The target is a phosphopantetheine-binding protein from Flavobacteriaceae, possibly a single domain of it.

Target sequence: SSADVIQLEYIAPTDEIEEKLVAIWEDILGLEKIGVTDNFFELGGNSLKATVLINRINRAFDTRFSIQDLYKTQDIIGVSKKLKFIVFQNQLAVETADDLDEILI

Starting nanobody, numbered sequentially along the chain: QVQLQESGGGLVQAGDSLRLSCAASGRISSILLMGWFRQAPGKEREFVAASIYQNYIADSVKGRFTISRNNAKNTVYLQMNSLKPEDTAVYYCVAIVAPDDDDDEPLGFYSYWGQGTQVTVSS

Modelled complex:
């Protein structure tokens, strides 16, 4: 029954980055109740919408998140982790970020 | 909107251990990561450790320092073992905070810093 898989179908945002990303995803895709593990491209995303998404993310978070970053992550949880790492590097000027980035990829 | 309070610094002997604490208050739900930097007299501030989705430790203290987090208390800890005179510095807690939801602020993240706690290691 559908009750047996409710957890697998929807995973809610748990922090403010995830909440903001959900709002951006929903606006671009014209959908509601997007879970943080839902794949952008399986939800109807395409290369045009991906470009819009990247511009929205970079404006919202003042980052240089790339389209290649999106293709490597594909869902909100992955994007959130990459954004947190980018912010860590930029805001705190951590010069050893290459060693740290090794763990993420 | 976030206040950071460090504690646990002091004067110790080389080889001793210290545990620093940093408690966050205020708009704590917007804190995305916390960490530690230090600044020795006449030197630039340098990274020590950060707790993000996993822990990161500077190479200069790897194996001696560890970072941990108690999410229920919104507190991050820096365990410093085998302290050396060159660890003498003011240790600062830092938090990175998400943008505020309720305004048109288009910019990304803000950093908040504690006032620092002095650690002095004598030989």
């Amino acid at each position: 029954s559908s009750a047996d898989v409710i957890q697998l179908e929807y995973i809610a945002p748990t922090d403010e980055i995830e909440e903001k990303l959900v709002a951006i995803w929903e606006d671009i895709l014209g959908l509601e109740k997007i879970g943080v593990t839902d794949n952008f491209f399986e939800l109807g995303g395409n290369s045009l919408k991906a470009t819009v998404l990247i511009n929205r993310i970079n404006r919202a978070f003042d980052t240089r998140f790339s389209i290649q970053d999106l293709y490597k992550t594909q869902d909100i949880i992955g994007v959130s982790k990459k954004l947190k790492f980018i912010v860590f590097q930029n805001q705190l000027a951590v010069e050893t970020a290459d060693d740290l980035d090794e763990i993420l990829i | 909107q976030v206040q950071l309070q460090e504690s646990g610094g002091g004067l110790v002997q080389a080889g001793d251990s210290l545990r620093l604490s940093c408690a966050a208050s205020g708009r704590i739900s917007s804190i995305l990561l916390m960490g530690w930097f230090r600044q020795a007299p006449g030197k630039e501030r340098e990274f020590v450790a950060a707790s993000i989705y996993q822990n990161y430790i500077a190479d200069s203290v790897k194996g001696r320092f560890t970072i941990s987090r108690n999410n229920a208390k919104n507190t991050v800890y820096l365990q410093m073992n085998s302290l050396k005179p060159e660890d003498t510095a003011v240790y600062y807690c830092v938090a990175i905070v998400a943008p505020d939801d309720d305004d048109d602020e288009p910019l990304g993240f803000y950093s908040y810093w504690g006032q620092g706690t002095q650690v002095t290691v004598s030989s």

All structures here are computed, and every effect on binding is a prediction drawn from them, not a measurement.

Under S29N and V94T, predicted affinity for the target goes down. In the starting design, Ser29 in CDR1 only grazes target Glu16, while the binder's Val94 in CDR3 rests against target Leu92. The variant has no reliable modelled pose. Threonine puts a hydroxyl into a hydrophobic contact, a plausible cost, though the two replacements cannot be separated. The starting design remains the incumbent.

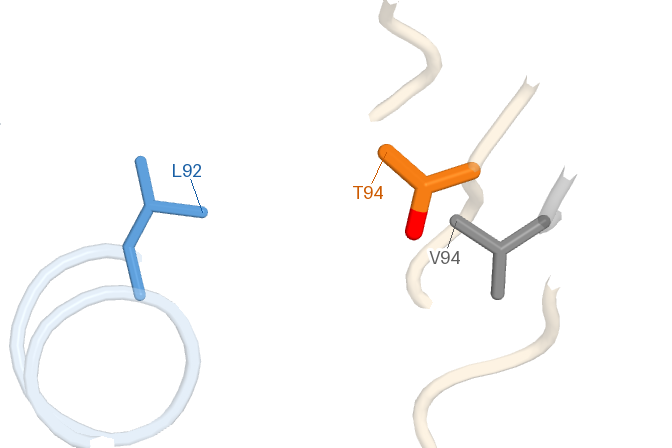
V94T beside target Leu92, with the old side chain in gray, the new one in orange and target residues in blue. Only one of the repeated predictions is pictured each time, with dashes for its possible hydrogen bonds; the discussion ignores those that don't recur across predictions.

The predicted change in binding for E105D is a decrease. Glu105 in CDR3 has no consistent partner on the target, and the variant cannot be placed with confidence, so the contacts do not explain the loss. Glutamate stays.

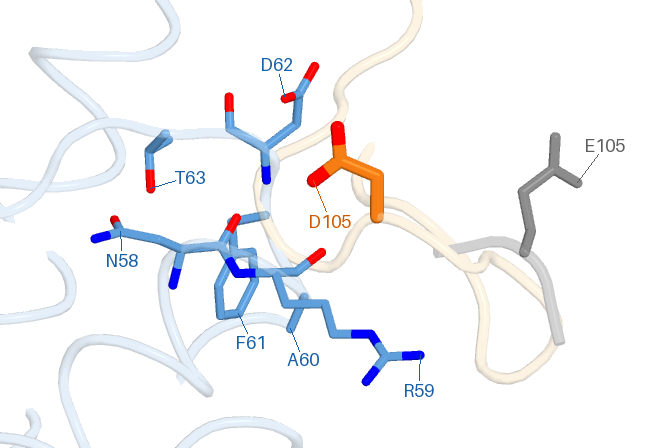
E105D overlaid on the earlier pose, near target Arg59, Ala60, Phe61 and Asp62.

With Y53Q, the binder is predicted to underperform the incumbent. Tyr53 in CDR2 lies against target Lys81, and the glutamine variant finds no dependable pose. A flexible polar amide is probably a poor substitute for a ring that can cover the hydrocarbon stem of a lysine. The replacement is dropped.

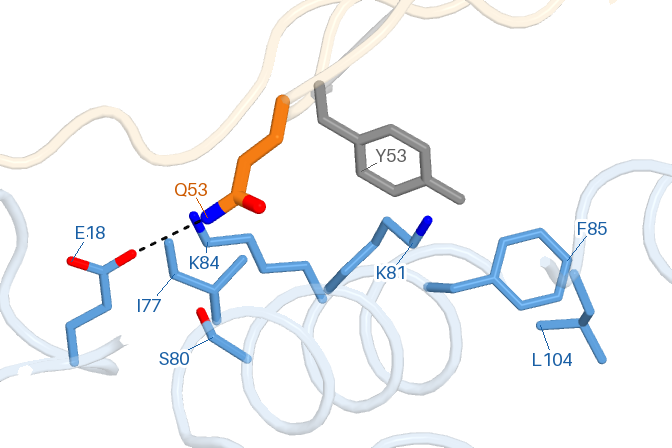
Y53Q overlaid on the earlier pose, near target Lys81, Lys84 and Phe85.

If D100H and F109L are made in CDR3, the binder is expected to bind about equally well. Asp100 brushes target Lys20, and His100 brushes target Glu16 instead. Leu109 keeps the contact with target Val87 and the backbone hydrogen bond to target Gln91, but lacks phenylalanine's contact with target Phe61. The pose shifts and the binder's Leu107 meets Phe61, which may compensate. The incumbent stands.

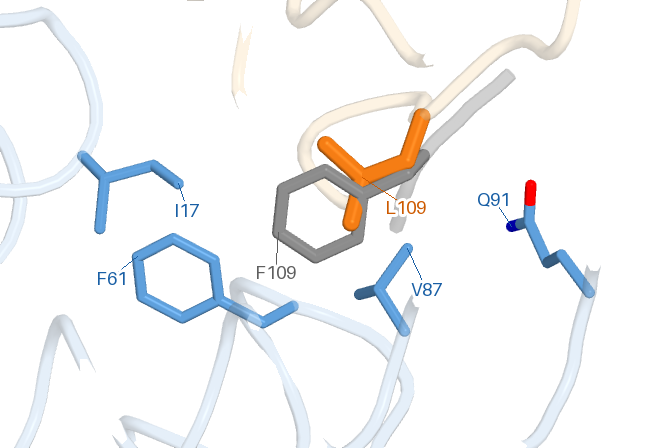
F109L with target Ile17, Phe61, Val87 and Gln91.

Predicted affinity with I96P and L107D shows a decline from the incumbent. In CDR3, Ile96 nestles against target Val87, Gln91 and Leu92, while Leu107 has no regular contact. No trustworthy pose emerges for the variant. Proline shrinks a well-placed hydrophobic side chain and constrains the backbone, though the new charge at 107 could also matter. Neither is kept.

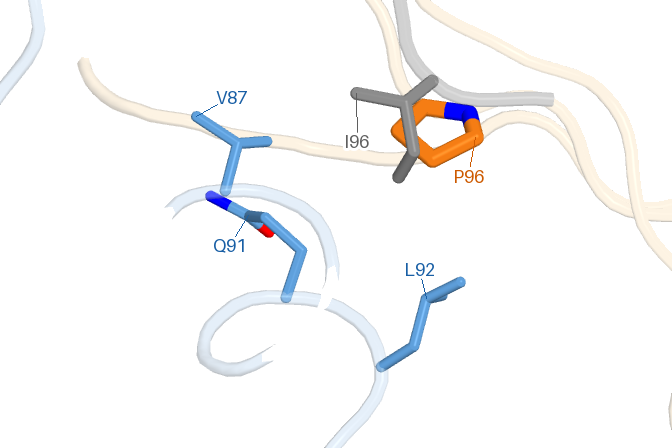
I96P overlaid on the earlier pose, with target Val87, Gln91 and Leu92.

Under R27N, L32M, Q54L and Y56W, modelled affinity goes down. In CDR1, Arg27 forms a salt bridge with target Glu16 and Leu32 touches target Ile17. In CDR2, Gln54 has no settled contact and Tyr56 lies against target Phe85 and Leu100. Asparagine cannot make the salt bridge and tryptophan needs more room, but with the variant's pose uncertain, no single cause can be assigned. All four are discarded.

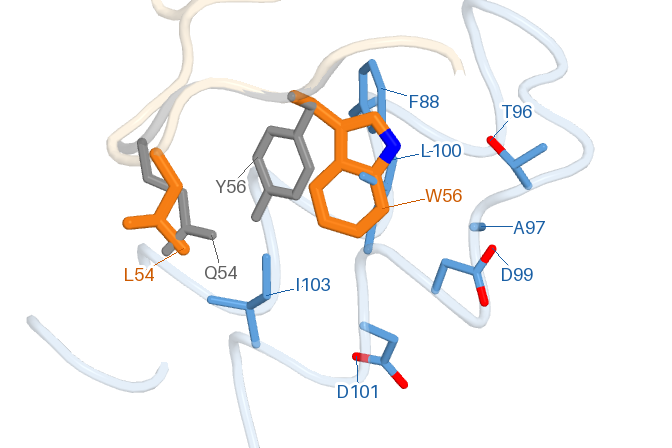
Y56W and Q54L overlaid on the earlier pose, near target Phe88, Leu100 and Ile103.

The predicted change in binding for L107I and G108R is a large increase. Where Leu107 has no lasting contact, Ile107 sits against target Lys20 and Phe61 and makes a backbone-to-backbone hydrogen bond with target Ala60. Gly108 skims target Asp62, and Arg108 has no stable partner here.

The pose shifts, and the binder's Glu105 gains a salt bridge to target Lys20 and a contact with Ala60. The binder's Asp100 takes the place of its Asp101 near the like-charged target Glu16. A branched isoleucine and the loss of a flexible glycine may together hold CDR3 in a better-fitting shape. This variant becomes the incumbent.

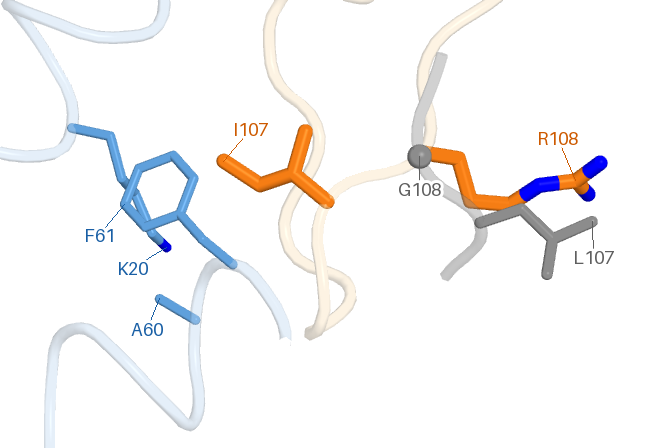
L107I and G108R with target Lys20, Ala60 and Phe61, the old binder overlaid on the new pose.

With Y53F, the binder is predicted to outperform the incumbent. Phenylalanine lies against target Lys81 just as tyrosine does, so the gain comes without a new partner. Taken with the glutamine result, this suggests that the site favors a nonpolar ring and has little use for the hydroxyl. Phe53 is carried forward.

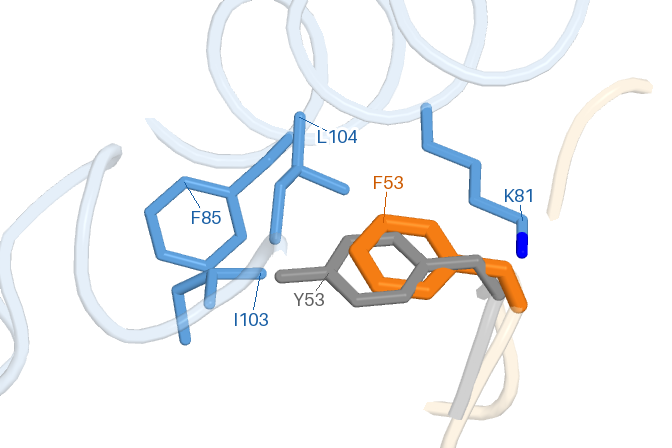
Y53F with target Lys81, Phe85, Ile103 and Leu104.

If L33F, Y56M, F109I and Y110L are made, the binder is expected to bind far worse. In CDR1, Phe33 adds target Val87 to leucine's contact with target Phe88, while Met56 trades target Phe85 for Phe88. Ile109 holds only Val87, giving up target Ile17, Phe61 and the backbone hydrogen bond to Gln91. Leu110 loses tyrosine's faint contact with Gln91.

The pose moves, and the binder's Glu105 parts from target Lys20 and Ala60. New framework contacts with target Leu92 and Glu95 apparently cannot offset the weakened CDR3 grip. The incumbent is retained.

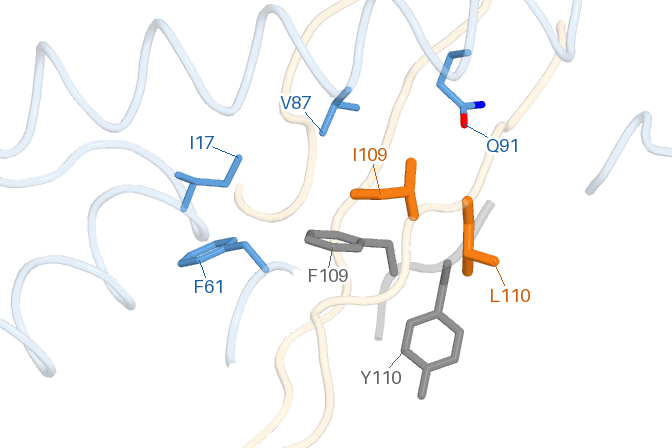
F109I and Y110L with target Ile17, Phe61, Val87 and Gln91.

Predicted affinity with I52L and Y56F shows no real departure from the incumbent. In CDR2, Leu52 meets target Lys84 and Phe88 as isoleucine does. Phe56 keeps target Phe85 and adds Phe88 and Ile103, and the binder's Phe53 reaches Lys84. The extra contacts bring no computed benefit, and the pair is not adopted.

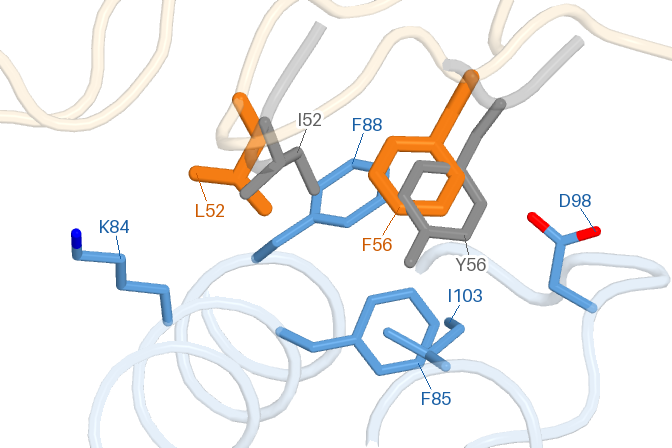
Y56F and I52L with target Lys84, Phe85, Phe88 and Ile103.

Under V94Y and Y110F, predicted affinity goes down sharply. The binder's Tyr94 still touches target Leu92, and Phe110, like tyrosine, only grazes target Gln91. The pose shifts, however: the binder's Phe47 and Ala50 leave target Phe88, Phe47 picks up target Ile103, and Tyr56 leaves target Phe85. The much larger side chain at 94 may lever this hydrophobic face out of register, although it is not tested alone. Both replacements are dropped.

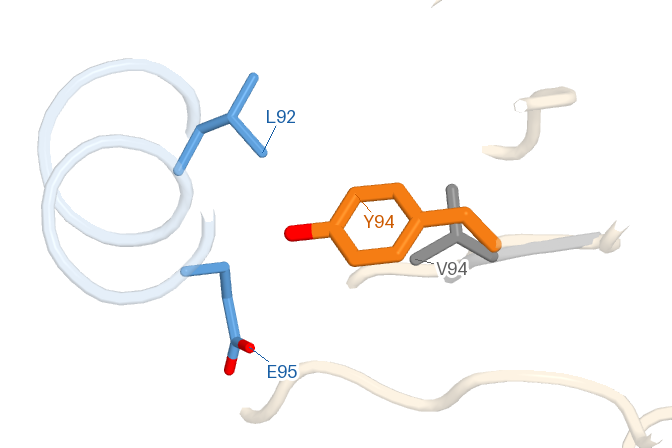
V94Y with target Leu92 and Glu95, the old binder overlaid on the new pose.

The predicted change in binding for E105D, now made on the current incumbent, is a decrease. Aspartate keeps glutamate's salt bridge to target Lys20 and its contact with target Ala60, and adds a salt bridge and side-chain contact with target Arg59. These contacts do not account for the loss. The shorter side chain fares worse in both backgrounds, perhaps because it suits the loop's shape less well. Glu105 stays.

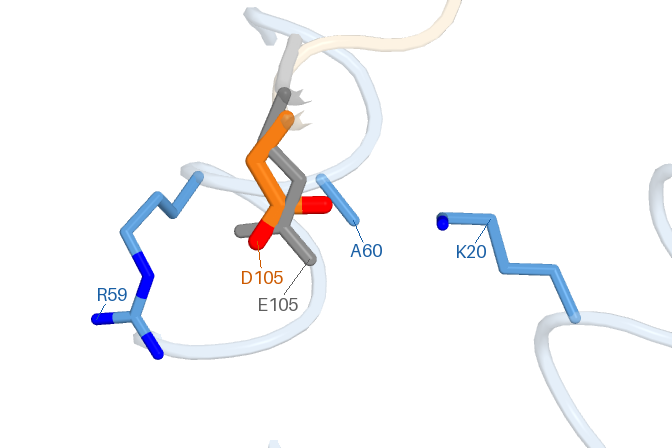
E105D with target Lys20, Arg59 and Ala60.

With A50F, D100R, I107W and S111L, the binder is predicted to underperform the incumbent by a wide margin. Ala50 in CDR2 sits against target Phe88, and Ile107 against target Lys20 and Phe61. Asp100 is near target Glu16, and Ser111 in CDR3 skims target Gln91 and Leu92. The variant yields no credible pose. Arginine should relieve the repulsion from Glu16, but large rings at 50 and 107 probably crowd sites that are already filled. None is kept.

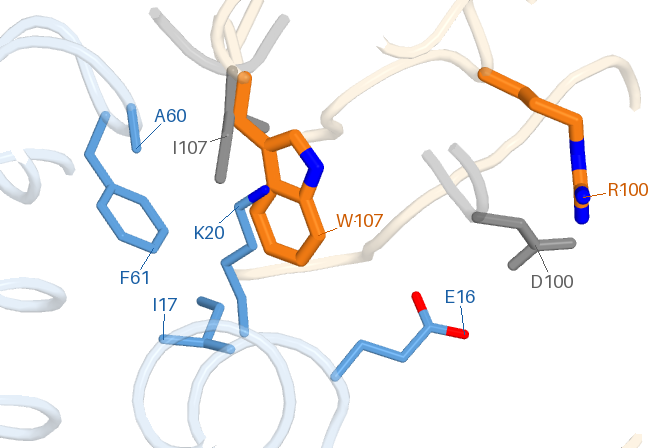
I107W and D100R with target Glu16, Lys20, Ala60 and Phe61.

If Y110R is made, the binder is expected to bind worse. Both side chains make only glancing contact with target Gln91, and the binder's Asp100 no longer sits near target Glu16, which ought to help. The contacts leave the decline unexplained; the ring may support CDR3 itself. Tyr110 stays.

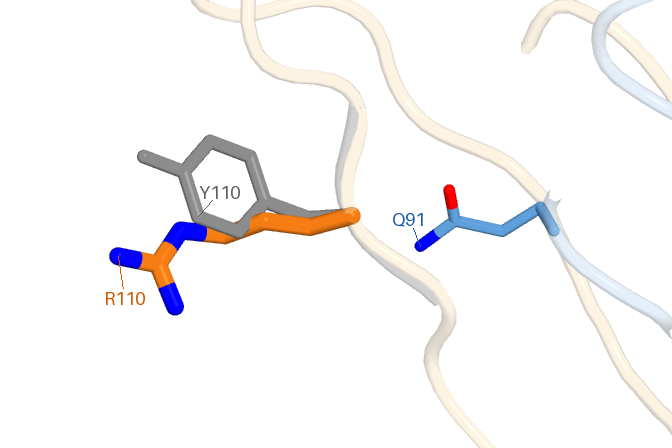
Y110R with target Gln91.

Predicted affinity with A98I, D101V, P106L and S111T, all in CDR3, shows an improvement over the incumbent. Ile98 meets target Glu16 as alanine does, and Val101 removes a negative charge while remaining without a steady partner. Leu106 exchanges proline's contacts with target Phe61 and Asp62 for target Ala60. Thr111 turns serine's light touch into a hydrogen bond with target Gln91.

In CDR1, Ser29 and Ser30 now hydrogen-bond to Glu16, and Leu32 moves from target Asp15 and Ile17 to target Lys84. The binder's Asp100 is no longer close to Glu16. Better polar pairing plausibly explains the gain, but the credit belongs to the set, which is carried forward whole.

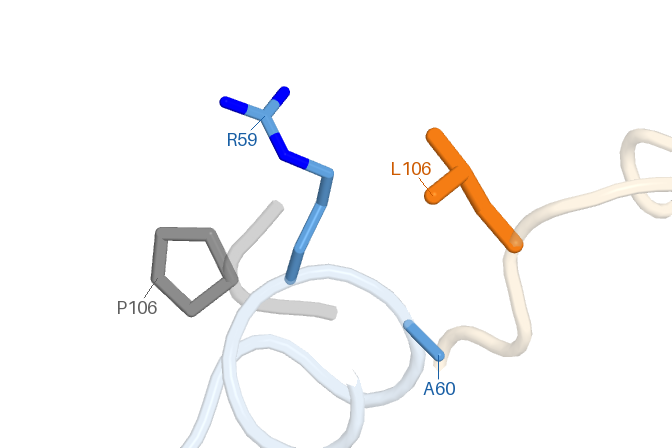
P106L with target Arg59 and Ala60, the old binder overlaid on the new pose.

Under Y56W, V94F, I98L and I107V, modelled affinity goes down steeply. Trp56 leaves target Phe85 for target Leu100, and the binder's Phe94 adds target Phe88 to its contact with Leu92. Leu98 and Val107 keep their predecessors' partners. The binder's Leu32 regains target Ile17, but Ser30 loses its hydrogen bond to target Glu16 and Phe53 loses contact with target Lys84. Added bulk at 56 and 94 is a reasonable suspect, since both have appeared in earlier declines. The incumbent holds.

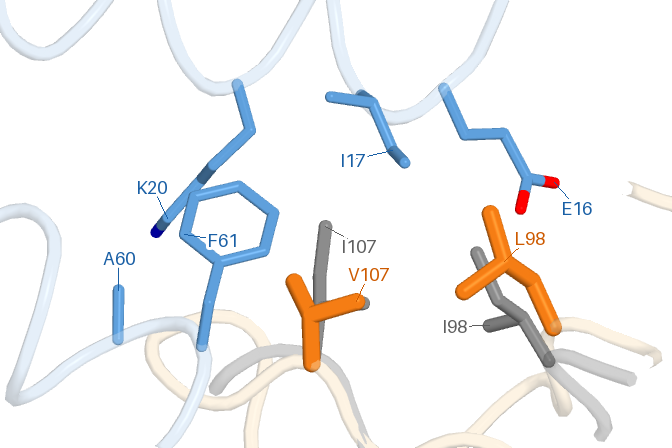
I107V and I98L with target Glu16, Lys20, Ala60 and Phe61.

The predicted change in binding for Y56F is essentially none. Phenylalanine keeps tyrosine's contact with target Phe85 and also reaches target Ile103. The hydroxyl seems dispensable here, but removing it earns nothing, unlike at position 53. Tyr56 is retained.

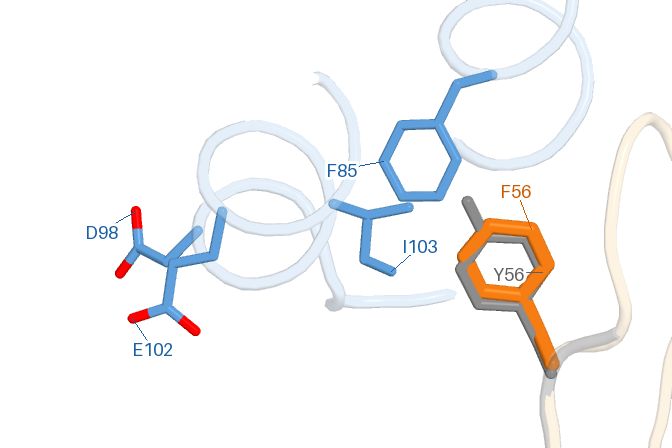
Y56F with target Phe85, Asp98, Glu102 and Ile103.

The best design overall carries Y53F, A98I, D101V, P106L, L107I, G108R and S111T. Its interface is modelled with confidence, and it is predicted to bind far better than the starting nanobody.

Final sequence: QVQLQESGGGLVQAGDSLRLSCAASGRISSILLMGWFRQAPGKEREFVAASIFQNYIADSVKGRFTISRNNAKNTVYLQMNSLKPEDTAVYYCVAIVIPDVDDDELIRFYTYWGQGTQVTVSS

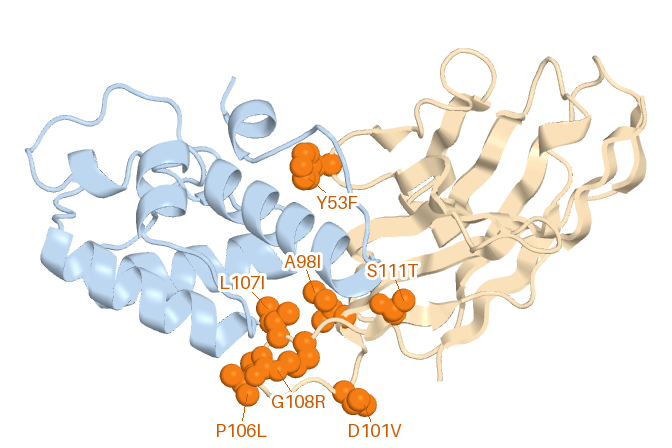
The whole final complex, with the target in pale blue, the binder in pale orange and side chains that differ from the start as orange spheres.

The predictions favor a close-fitting hydrophobic face against the target helix bearing Val87, Phe88 and Leu92. The binder's Leu33, Ala50, Ile52 and framework Phe47 cover Phe88, while its Val94, Ile96 and framework Phe37 and Trp113 cover Leu92. Nearby, they prefer phenylalanine at binder position 53, against target Lys81, Lys84 and Ile103, and accept tyrosine or phenylalanine at 56, against target Phe85.

In CDR3, the favored arrangement sets Ile107 and Phe109 against target Phe61, with their backbones hydrogen-bonded to target Ala60 and Gln91, respectively. In the final model, the binder's Arg108 also bonds to the Ala60 backbone, and Glu105 holds target Lys20 through a backbone hydrogen bond. Small hydroxyl side chains suit the polar sites: Ser29 and Ser30 at target Glu16, and Thr111 at target Gln91.

The predictions disfavor glutamine at binder position 53, aspartate at 105 and arginine at 110, each tested alone. With less certainty, because they come only in combinations, they also argue against proline at 96, threonine at 94, aromatic rings at 50 or 94, and tryptophan at 56 or 107.